The target is probable chorismate pyruvate-lyase 1 from Pseudomonas entomophila.

Target sequence: MDNLWTSLPLPGLSDDQRHWLFAPGSLTLRLKALGRFSLEVTQQRIDFPEPGEAHALGCTTDSPAWIREVALKIDDQVMVCARSLTPMRERRPAWPELAGYGGEPLGSMLYNTPDIHRGAFECQRPQADDPLSRLATSLGQPSGKLLARRSRFLRDGQPLLIAECFVEGFWALLQERSAPLKLAI

Starting binder sequence: NEDEEAEKIEQREIKLFLKLVPKNFAKVVKEKKVSEEQAEGFGKFLIKQTKKFIKFVKQVMKLVKTAPFPSDKALERYAKRFVQASYRQFLASQ

Modelled complex:
């Protein structure tokens, strides 16, 4: 069921929310500007995609994929939960970076690689049973105020789907960092 | 060394998967009331799909050097779905 993702801005988004959901370029570089960045790989596994993920990948729910789930942290607090999927190929994996590069953020590689084509961003407020909501909950994050985006990358016709879910604490961090002018100037 | 440990993990995962495939095949045949003729065709199809999966695991293990399933329970859940998915693919191919 992929009808909850839209390329249009969701109703009720703040200017900051609209900006972060649709901003191009490296999410990792933008997060590093907010504080001390770190990444935790929470799971990597062979598994089947959910129906909406399979649709976006152009495969079926019966097509196994390599799945990588991470927590993106600022000052040791989870701010983004991310889930990446690519169907595995018989001859060679198209995205060895997903399988082999450990704790490195995929965004920096994807941003600097000229033969990679990015699809448009889509966004949603994930339902409680969405894979992103389950990932956020497993990391102790409330599911009721999640905002997510995704895009599909192509390299030599091989898809990689990346979905990123901003947790409620991320928006509070932005409000704090947008506080009024410093008093002592 | 890292290559030897990855090979041991690979062999263990494949061995467990191969034990689970016939068990889940039997479950699908019973639950879906598959005819004897269709069960023979499904079984042959499933063997082919299992060989493809093993090749896939070997390719992943060359790159990652870690277990492709986070637990035996995760592998068991995957094996169940794998056989169910193979059955659906078999039906679609008829």
């Amino acid at each position: 069921m992929d009808n909850l993702w839209t390329s249009l801005p969701l109703p009720g988004l703040s200017d900051d929310q609209r900006h972060w959901l649709f901003a191009p370029g490296s999410l990792t570089l933008r997060l590093k500007a907010l504080g001390r960045f770190s990444l935790e790989v929470t799971q990597q596994r062979i598994d089947f995609p959910e129906p909406g993920e399979a649709h976006a990948l152009g495969c079926t729910t019966d097509s196994p994929a390599w799945i990588r789930e991470v927590a993106l942290k600022i000052d040791d607090q989870v701010m983004v939960c991310a889930r990446s999927l690519t169907p595995m190929r018989e001859r060679r994996p198209a995205w060895p970076e997903l399988a082999g590069y450990g704790g490195e953020p995929l965004g920096s590689m994807l941003y600097n690689t000229p033969d990679i084509h990015r699809g448009a961003f889509e966004c949603q407020r994930p339902q409680a049973d969405d894979p992103l909501s389950r990932l956020a909950t497993s990391l102790g994050q409330p599911s009721g105020k999640l905002l997510a985006r995704r895009s599909r990358f192509l390299r030599d016709g091989q898809p990689l789907l990346i979905a990123e879910c901003f947790v409620e604490g991320f928006w509070a961090l932005l409000q704090e960092r947008s506080a009024p002018l410093k008093l002592a100037i | 060394n890292e290559d030897e440990e990855a090979e041991k993990i690979e062999q263990r995962e494949i061995k467990l998967f191969l034990k689970l495939v016939p068990k889940n095949f039997a479950k699908v045949v019973k639950e879906k009331k598959v005819s004897e003729e269709q069960a023979e065709g499904f079984g042959k199809f499933l063997i082919k799909q299992t060989k493809k999966f093993i090749k896939f695991v070997k390719q992943v293990m060359k790159l990652v050097k870690t277990a492709p399933f986070p637990s035996d329970k995760a592998l068991e859940r995957y094996a169940k779905r794998f056989v169910q998915a193979s059955y659906r693919q078999f039906l679609a191919s008829q």

All the structures and effects described here are computed predictions, and none has been measured in an experiment.

## Design 1: F82M

Replacing F82 in the binder's third helix with methionine makes predicted affinity fall sharply. The phenylalanine only grazes target F48, yet without it the binder cannot be placed reliably on the target. So light a contact hardly explains the loss; perhaps the ring helps hold its own helix in position. The starting binder remains the parent sequence.

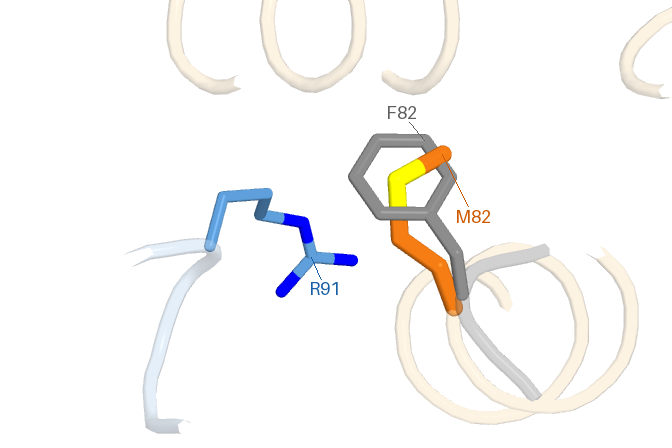
F82M near target R91, with the old binder laid onto the new pose; in the close-ups the old side chain is gray, the new one orange and target residues blue. Throughout, dashed lines are the polar contacts of just the one model drawn; the discussion ignores those that don't recur across predictions.

## Design 2: R81L

Predicted affinity also falls steeply with R81L, one position earlier in helix 3. Leucine rests against target F48 as arginine does, but the binder shifts. Its F56, V64 and P68 lose their packing against target M88, A99 and I46, respectively. Binder Q49 gains a hydrogen bond to target R91, while binder K52 brings a positive charge uncomfortably close to that same arginine. Covering F48 is apparently not enough to hold the pose.

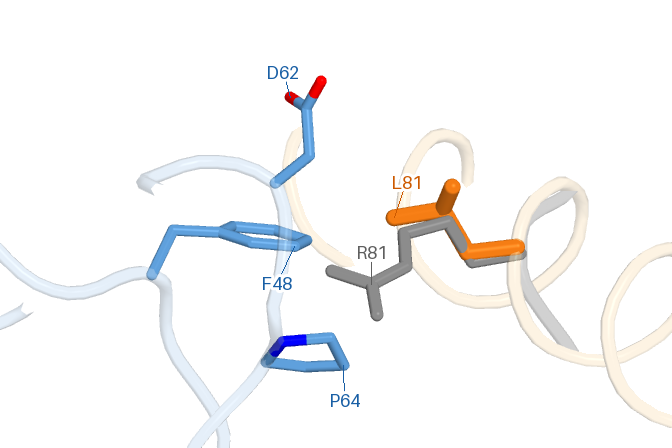
R81L with target F48, D62 and P64, the old binder superposed on the new pose.

## Design 3: F82I

With isoleucine at binder position 82, predicted affinity falls far below that of the parent sequence. The glancing contact with target F48 gives way to a complex with no dependable arrangement. Isoleucine is hydrophobic, but smaller than phenylalanine and branched near the backbone, a change of shape that this parent seems unable to absorb.

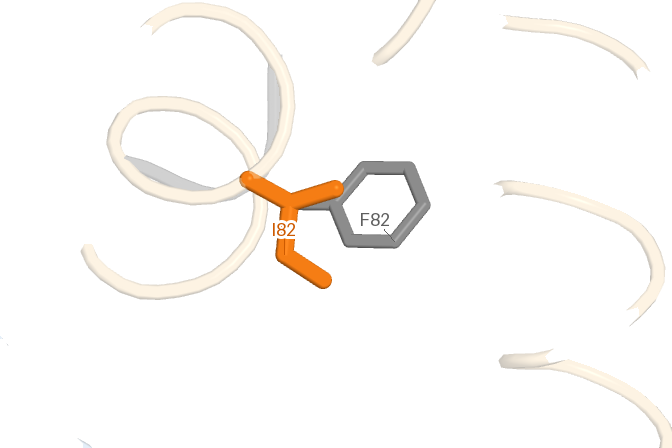
F82I, with the old binder overlaid on the new pose and no target residue near enough to draw.

## Design 4: N1S

The mutation N1S, at the binder's amino terminus, lowers predicted affinity. Neither residue has a lasting contact with the target, so there is no local explanation. The pose nevertheless moves: binder F56, V64 and Y78 come away from target M88, A99 and D47, respectively, while binder Q49 meets target E90 and binder K52 presses against the like-charged target R91.

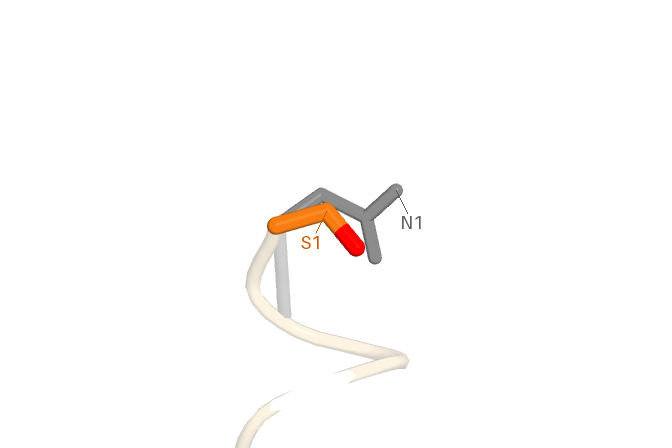
N1S, with the old binder superposed on the new pose and no target residue within drawing range.

## Design 5: F82L

F82L brings another large fall in predicted affinity. In place of the light touch on target F48, there is again no well-defined binding mode. Methionine, isoleucine and leucine all behave alike, which suggests that hydrophobicity alone cannot stand in for the ring in this parent sequence.

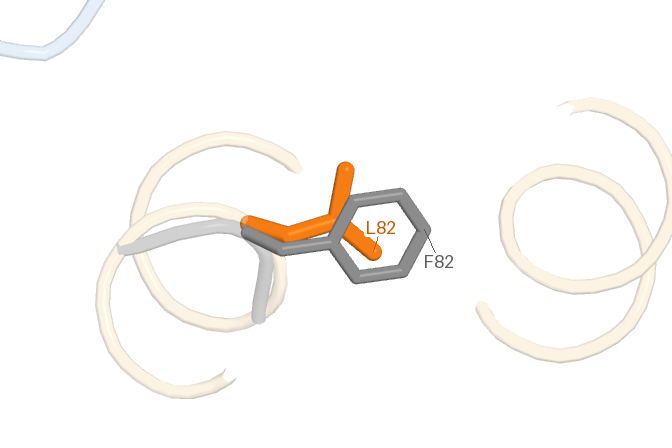
F82L, with the old binder laid onto the new pose and no target residue close enough to show.

## Design 6: R81M

When binder R81 becomes methionine, predicted affinity drops heavily. Arginine lies against target F48, whereas the mutant has no trustworthy pose from which to read contacts. Methionine mimics the arginine's aliphatic stem but lacks its charged, hydrogen-bonding tip. Taken with R81L, this points to a role for the tip.

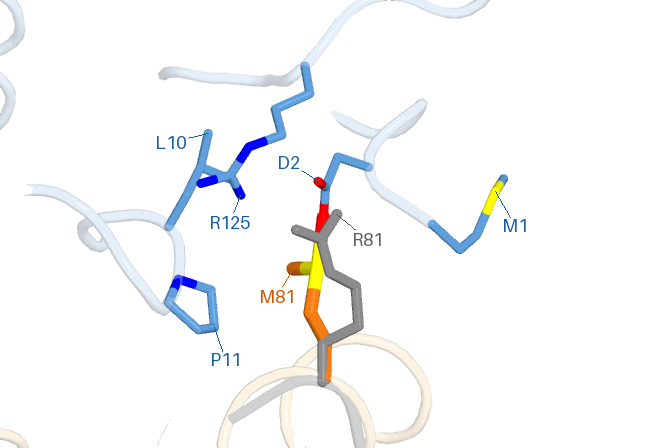
R81M with target M1, D2, L10, P11 and R125, the old binder overlaid on the new pose.

## Design 7: F53L

In the binder's second helix, F53L sends predicted affinity far down. The phenylalanine sits against I46, a hydrophobic residue on a target strand, and with leucine the binder's placement becomes uncertain. The smaller side chain probably cannot fill the space between helix and strand as the ring does.

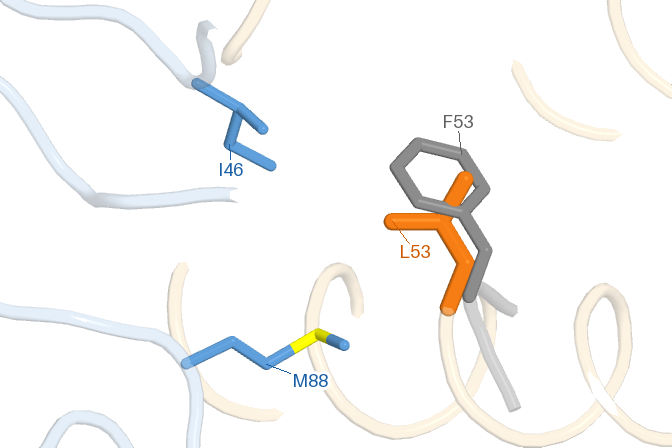
F53L beside target I46 and M88.

## Design 8: A85K

Predicted affinity falls a long way with A85K in helix 3. The binder's alanine lies directly against target D62, so a lysine might seem well placed for a salt bridge, but no convincing complex emerges. The likely problem is room: where a helix approaches a loop this closely, a methyl group fits and a long side chain may not.

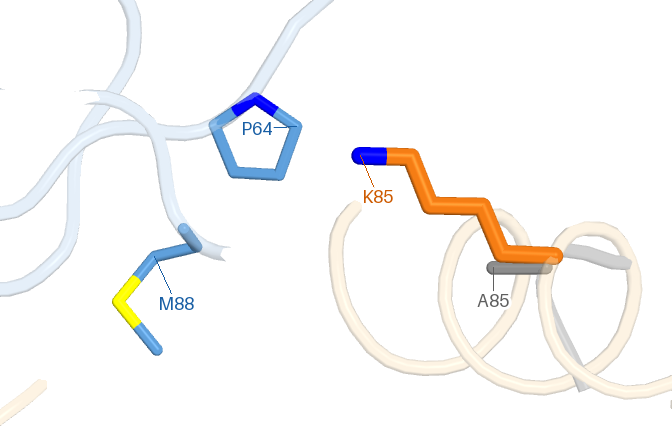
A85K with target P64 and M88, the old binder superposed on the new pose.

## Design 9: P68V

P68V, in the loop between binder helices 2 and 3, raises predicted affinity. Proline already touches target I46 and shares a main-chain hydrogen bond with it. Valine keeps both interactions and also reaches target W66. The added hydrophobic contact plausibly accounts for the gain, and valine's preference for an extended backbone may suit pairing with a strand. This design becomes the parent sequence.

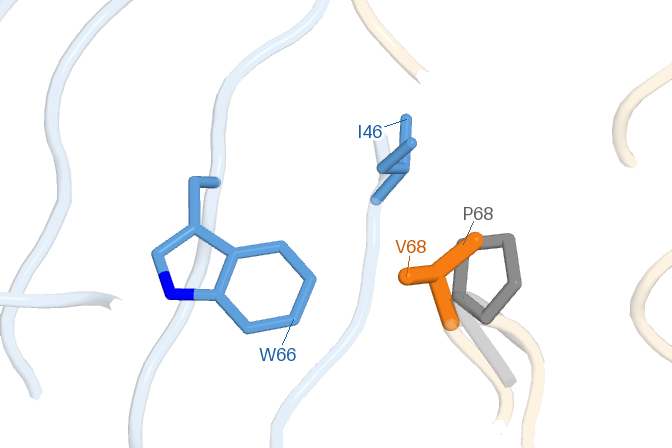
P68V alongside target I46 and W66.

## Design 10: F82I

Made in the parent sequence carrying V68, F82I leaves predicted affinity about the same. Isoleucine now settles against target F48 and P64, where phenylalanine only brushes F48. Elsewhere, binder F53, L63 and V64 lose touch with target M88, P96 and A99, respectively.

The same mutation is very costly in design 3, and the two sequences differ only at position 68. A better-anchored loop presumably makes the complex less dependent on the ring. With no gain, F82 stays.

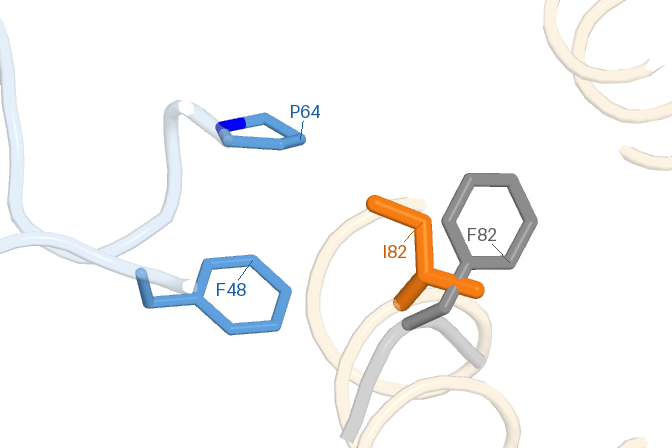
F82I next to target F48 and P64.

## Design 11: Q59Y

Predicted affinity hardly moves with Q59Y in binder helix 2. Glutamine just reaches target P93, and tyrosine makes fuller contact with it. Aromatic rings often pair well with proline, but this extra packing on a target loop brings no evident benefit, and the parent sequence keeps Q59.

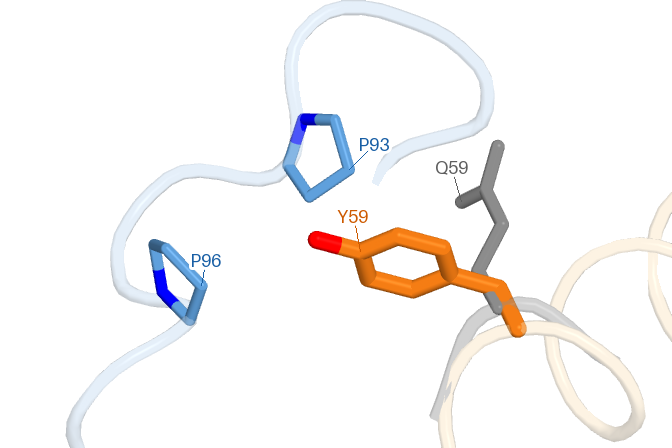
Q59Y with target P93 and P96.

## Design 12: F56M

Changing binder F56 to methionine makes predicted affinity rise. From helix 2, the phenylalanine contacts target M88, whereas methionine runs along M88, R89 and E90. The salt bridge to target E90 passes from binder K52 to K55, and binder Q59 comes against target R91, although binder F53 loses target M88. A flexible chain probably follows this loop better than a rigid ring, letting its neighbours settle too. M56 is carried forward with V68.

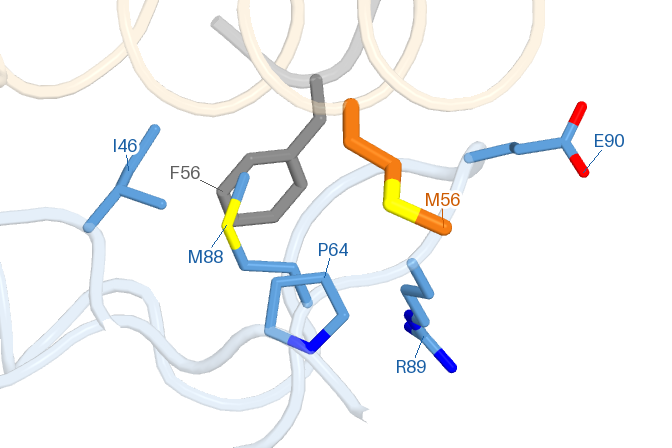
F56M among target I46, P64, M88, R89 and E90.

## Design 13: Y78F

A slight rise in predicted affinity follows Y78F in binder helix 3. Without its hydroxyl, the ring still covers target I46, D47 and F48 and now touches P64 as well. Binder F53 regains target M88, while binder V64 lets go of target A99. This largely nonpolar patch may prefer a ring with no polar group to accommodate. F78 joins the parent sequence.

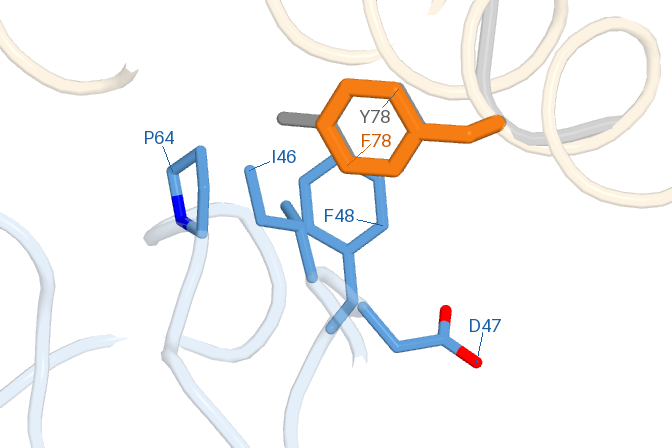
Y78F against target I46, D47, F48 and P64.

## Design 14: Q89S

Q89S, near the end of binder helix 3, makes no appreciable difference to predicted affinity. Glutamine skims target D62, and the shorter serine has no persistent partner. Binder Q59 trades its contact with target E90 and its hydrogen bond to the R92 backbone for packing on P93, and binder V64 recovers target A99. The glutamine at 89 seems to contribute little, and the mutation is not kept.

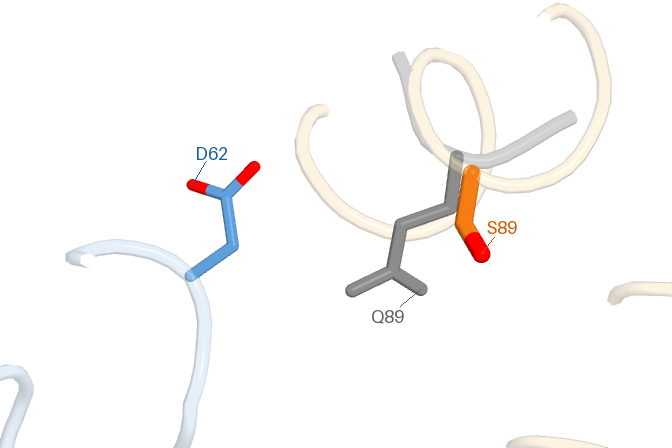
Q89S near target D62.

## Design 15: V60M

Predicted affinity holds steady with V60M in binder helix 2. Valine and methionine both lie against target W66 and M88, so the longer chain finds no new partner. Binder F53 loses target M88, and target E90 loses its salt bridge with binder K55 and its contact with binder Q59, at no apparent net cost. The parent sequence retains V60.

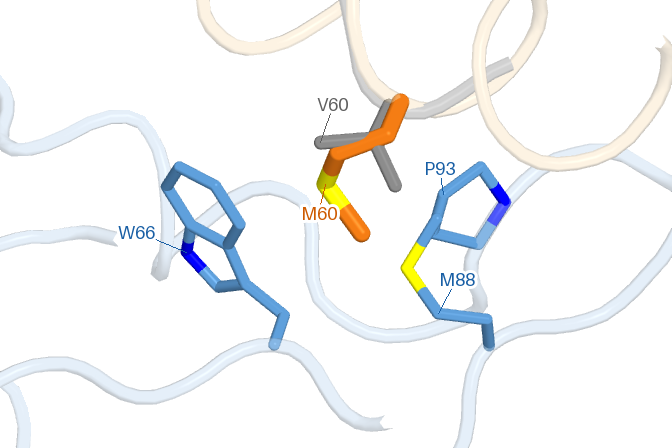
V60M with target W66, M88 and P93.

## Design 16: R81W

Putting tryptophan at binder position 81 makes predicted affinity fall. In this parent, arginine leans on target F48 and donates a hydrogen bond to the backbone of target T61. Tryptophan instead meets target P64, M88 and R89, with the binder docked differently. Every hydrophobic replacement tried here has lost ground, consistent with arginine setting the pose through both its stem and its polar tip.

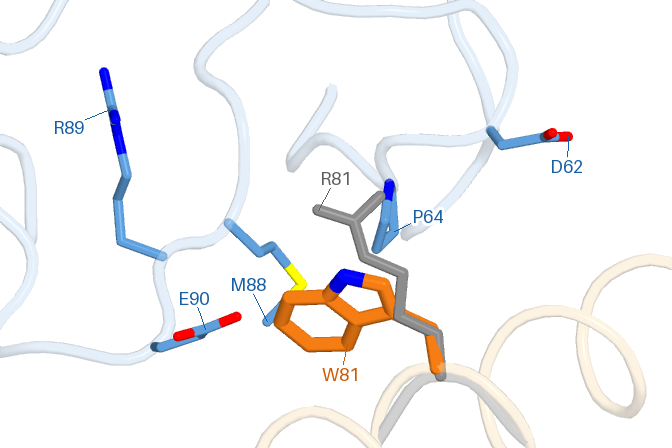
R81W with target D62, P64, M88, R89 and E90, the old binder laid onto the new pose.

## Design 17: V64S

With V64S, late in binder helix 2, predicted affinity is essentially unchanged. Serine maintains the valine's contact with target W66 and adds A99. The salt bridge from binder K55 to target E90 disappears, and binder Q59 moves from target E90 and the R92 backbone to P93. Position 64 appears not to require a hydrophobic residue, but serine offers no advantage and valine remains.

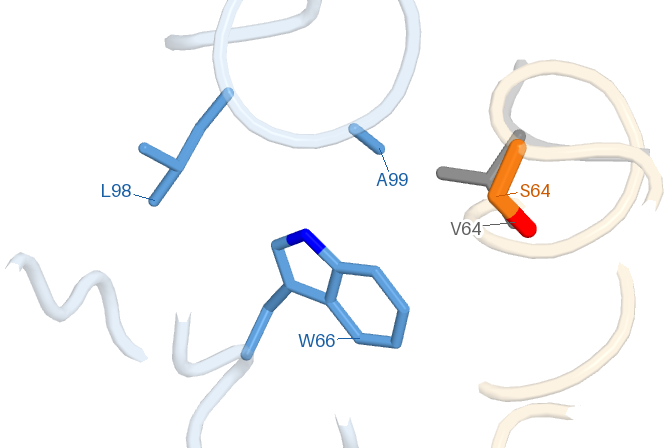
V64S beside target W66, L98 and A99.

## Design 18: V60W

V60W leaves predicted affinity level with that of the parent sequence. The indole keeps the valine's contacts with target W66 and M88 and spreads onto T86, P93, L98 and A99. Binder V57 reaches target I46, and binder Q59 adds target P93 and a hydrogen bond to the E90 backbone, while binder P70 leaves target Q43. There is evidently room for bulk, though the contacts do not explain why filling it gains nothing. The mutation is set aside.

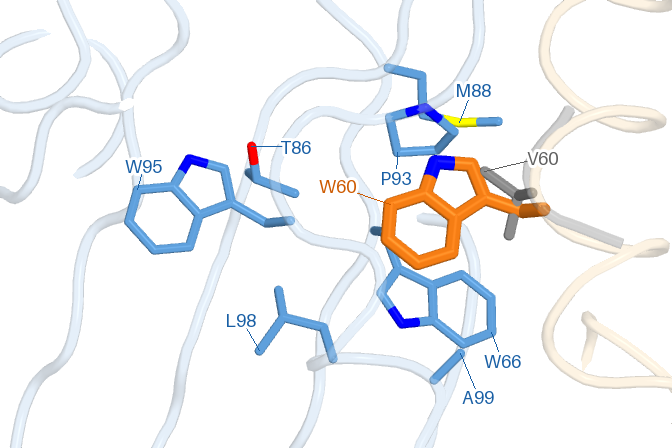
V60W amid target W66, T86, M88, P93, W95, L98 and A99.

## Design 19: Q89K

Predicted affinity stays about where it is with Q89K. Where the binder's glutamine only skims target D62, lysine forms a hydrogen bond, though to the backbone and not the carboxylate. Binder Q59 again picks up target P93 and the E90 backbone, and binder P70 loses target Q43. A hydrogen bond at the rim may do little more than replace one with water, and Q89 is retained.

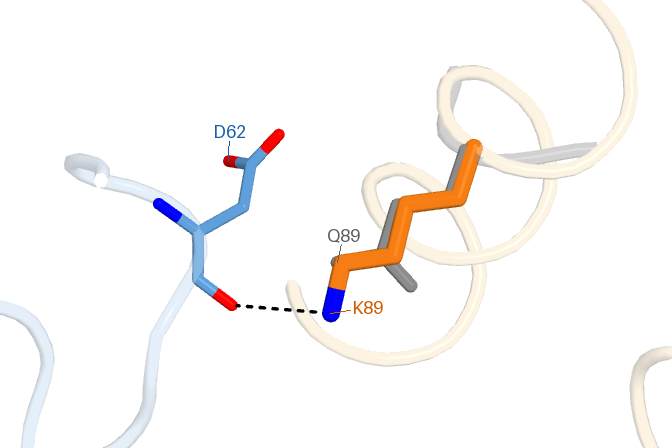
Q89K next to target D62.

## The best design and what the target wants

The best sequence is design 13, which combines P68V, F56M and Y78F. Its predicted affinity is far above that of the starting binder, and its interface is modelled with confidence.

Final binder sequence: NEDEEAEKIEQREIKLFLKLVPKNFAKVVKEKKVSEEQAEGFGKFLIKQTKKFIKMVKQVMKLVKTAVFPSDKALERFAKRFVQASYRQFLASQ

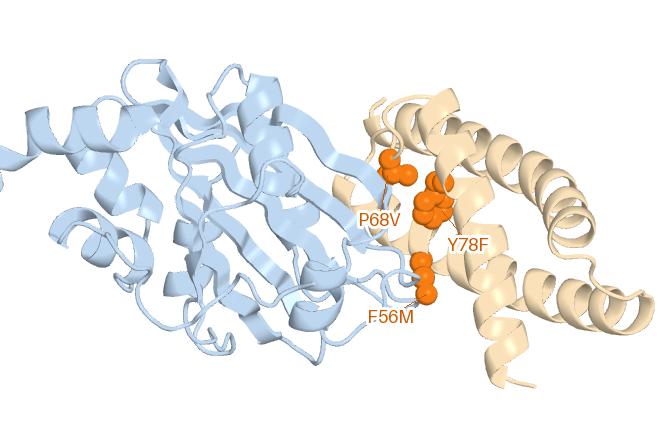
The whole final complex, with the target pale blue, the binder pale orange and the mutated side chains M56, V68 and F78 as orange spheres.

The predictions favor a binder that covers the target's hydrophobic surface around I46, F48, P64, W66 and M88. That means valine at binder position 68, pairing with the I46 backbone while reaching W66, and aromatic rings at 53 and 78, with phenylalanine slightly preferred to tyrosine at 78. At 56, flexible methionine suits the target's M88 to E90 stretch better than phenylalanine.

Around that core, they favor arginine at 81, against target F48 and T61, and a small residue at 85, beside target D62. Salt bridges from binder K55 to target E90 and from binder R88 to target D62 border the modelled interface, although neither position is mutated here.

The changes to avoid are hydrophobic replacements for R81, leucine at 53 and lysine at 85. Phenylalanine is the safest choice at 82, where isoleucine is tolerated only once V68 is present, and N1 is best left alone. The substitutions tried at 59, 60, 64 and 89 make little difference, so added contacts at those positions do not in themselves raise predicted affinity.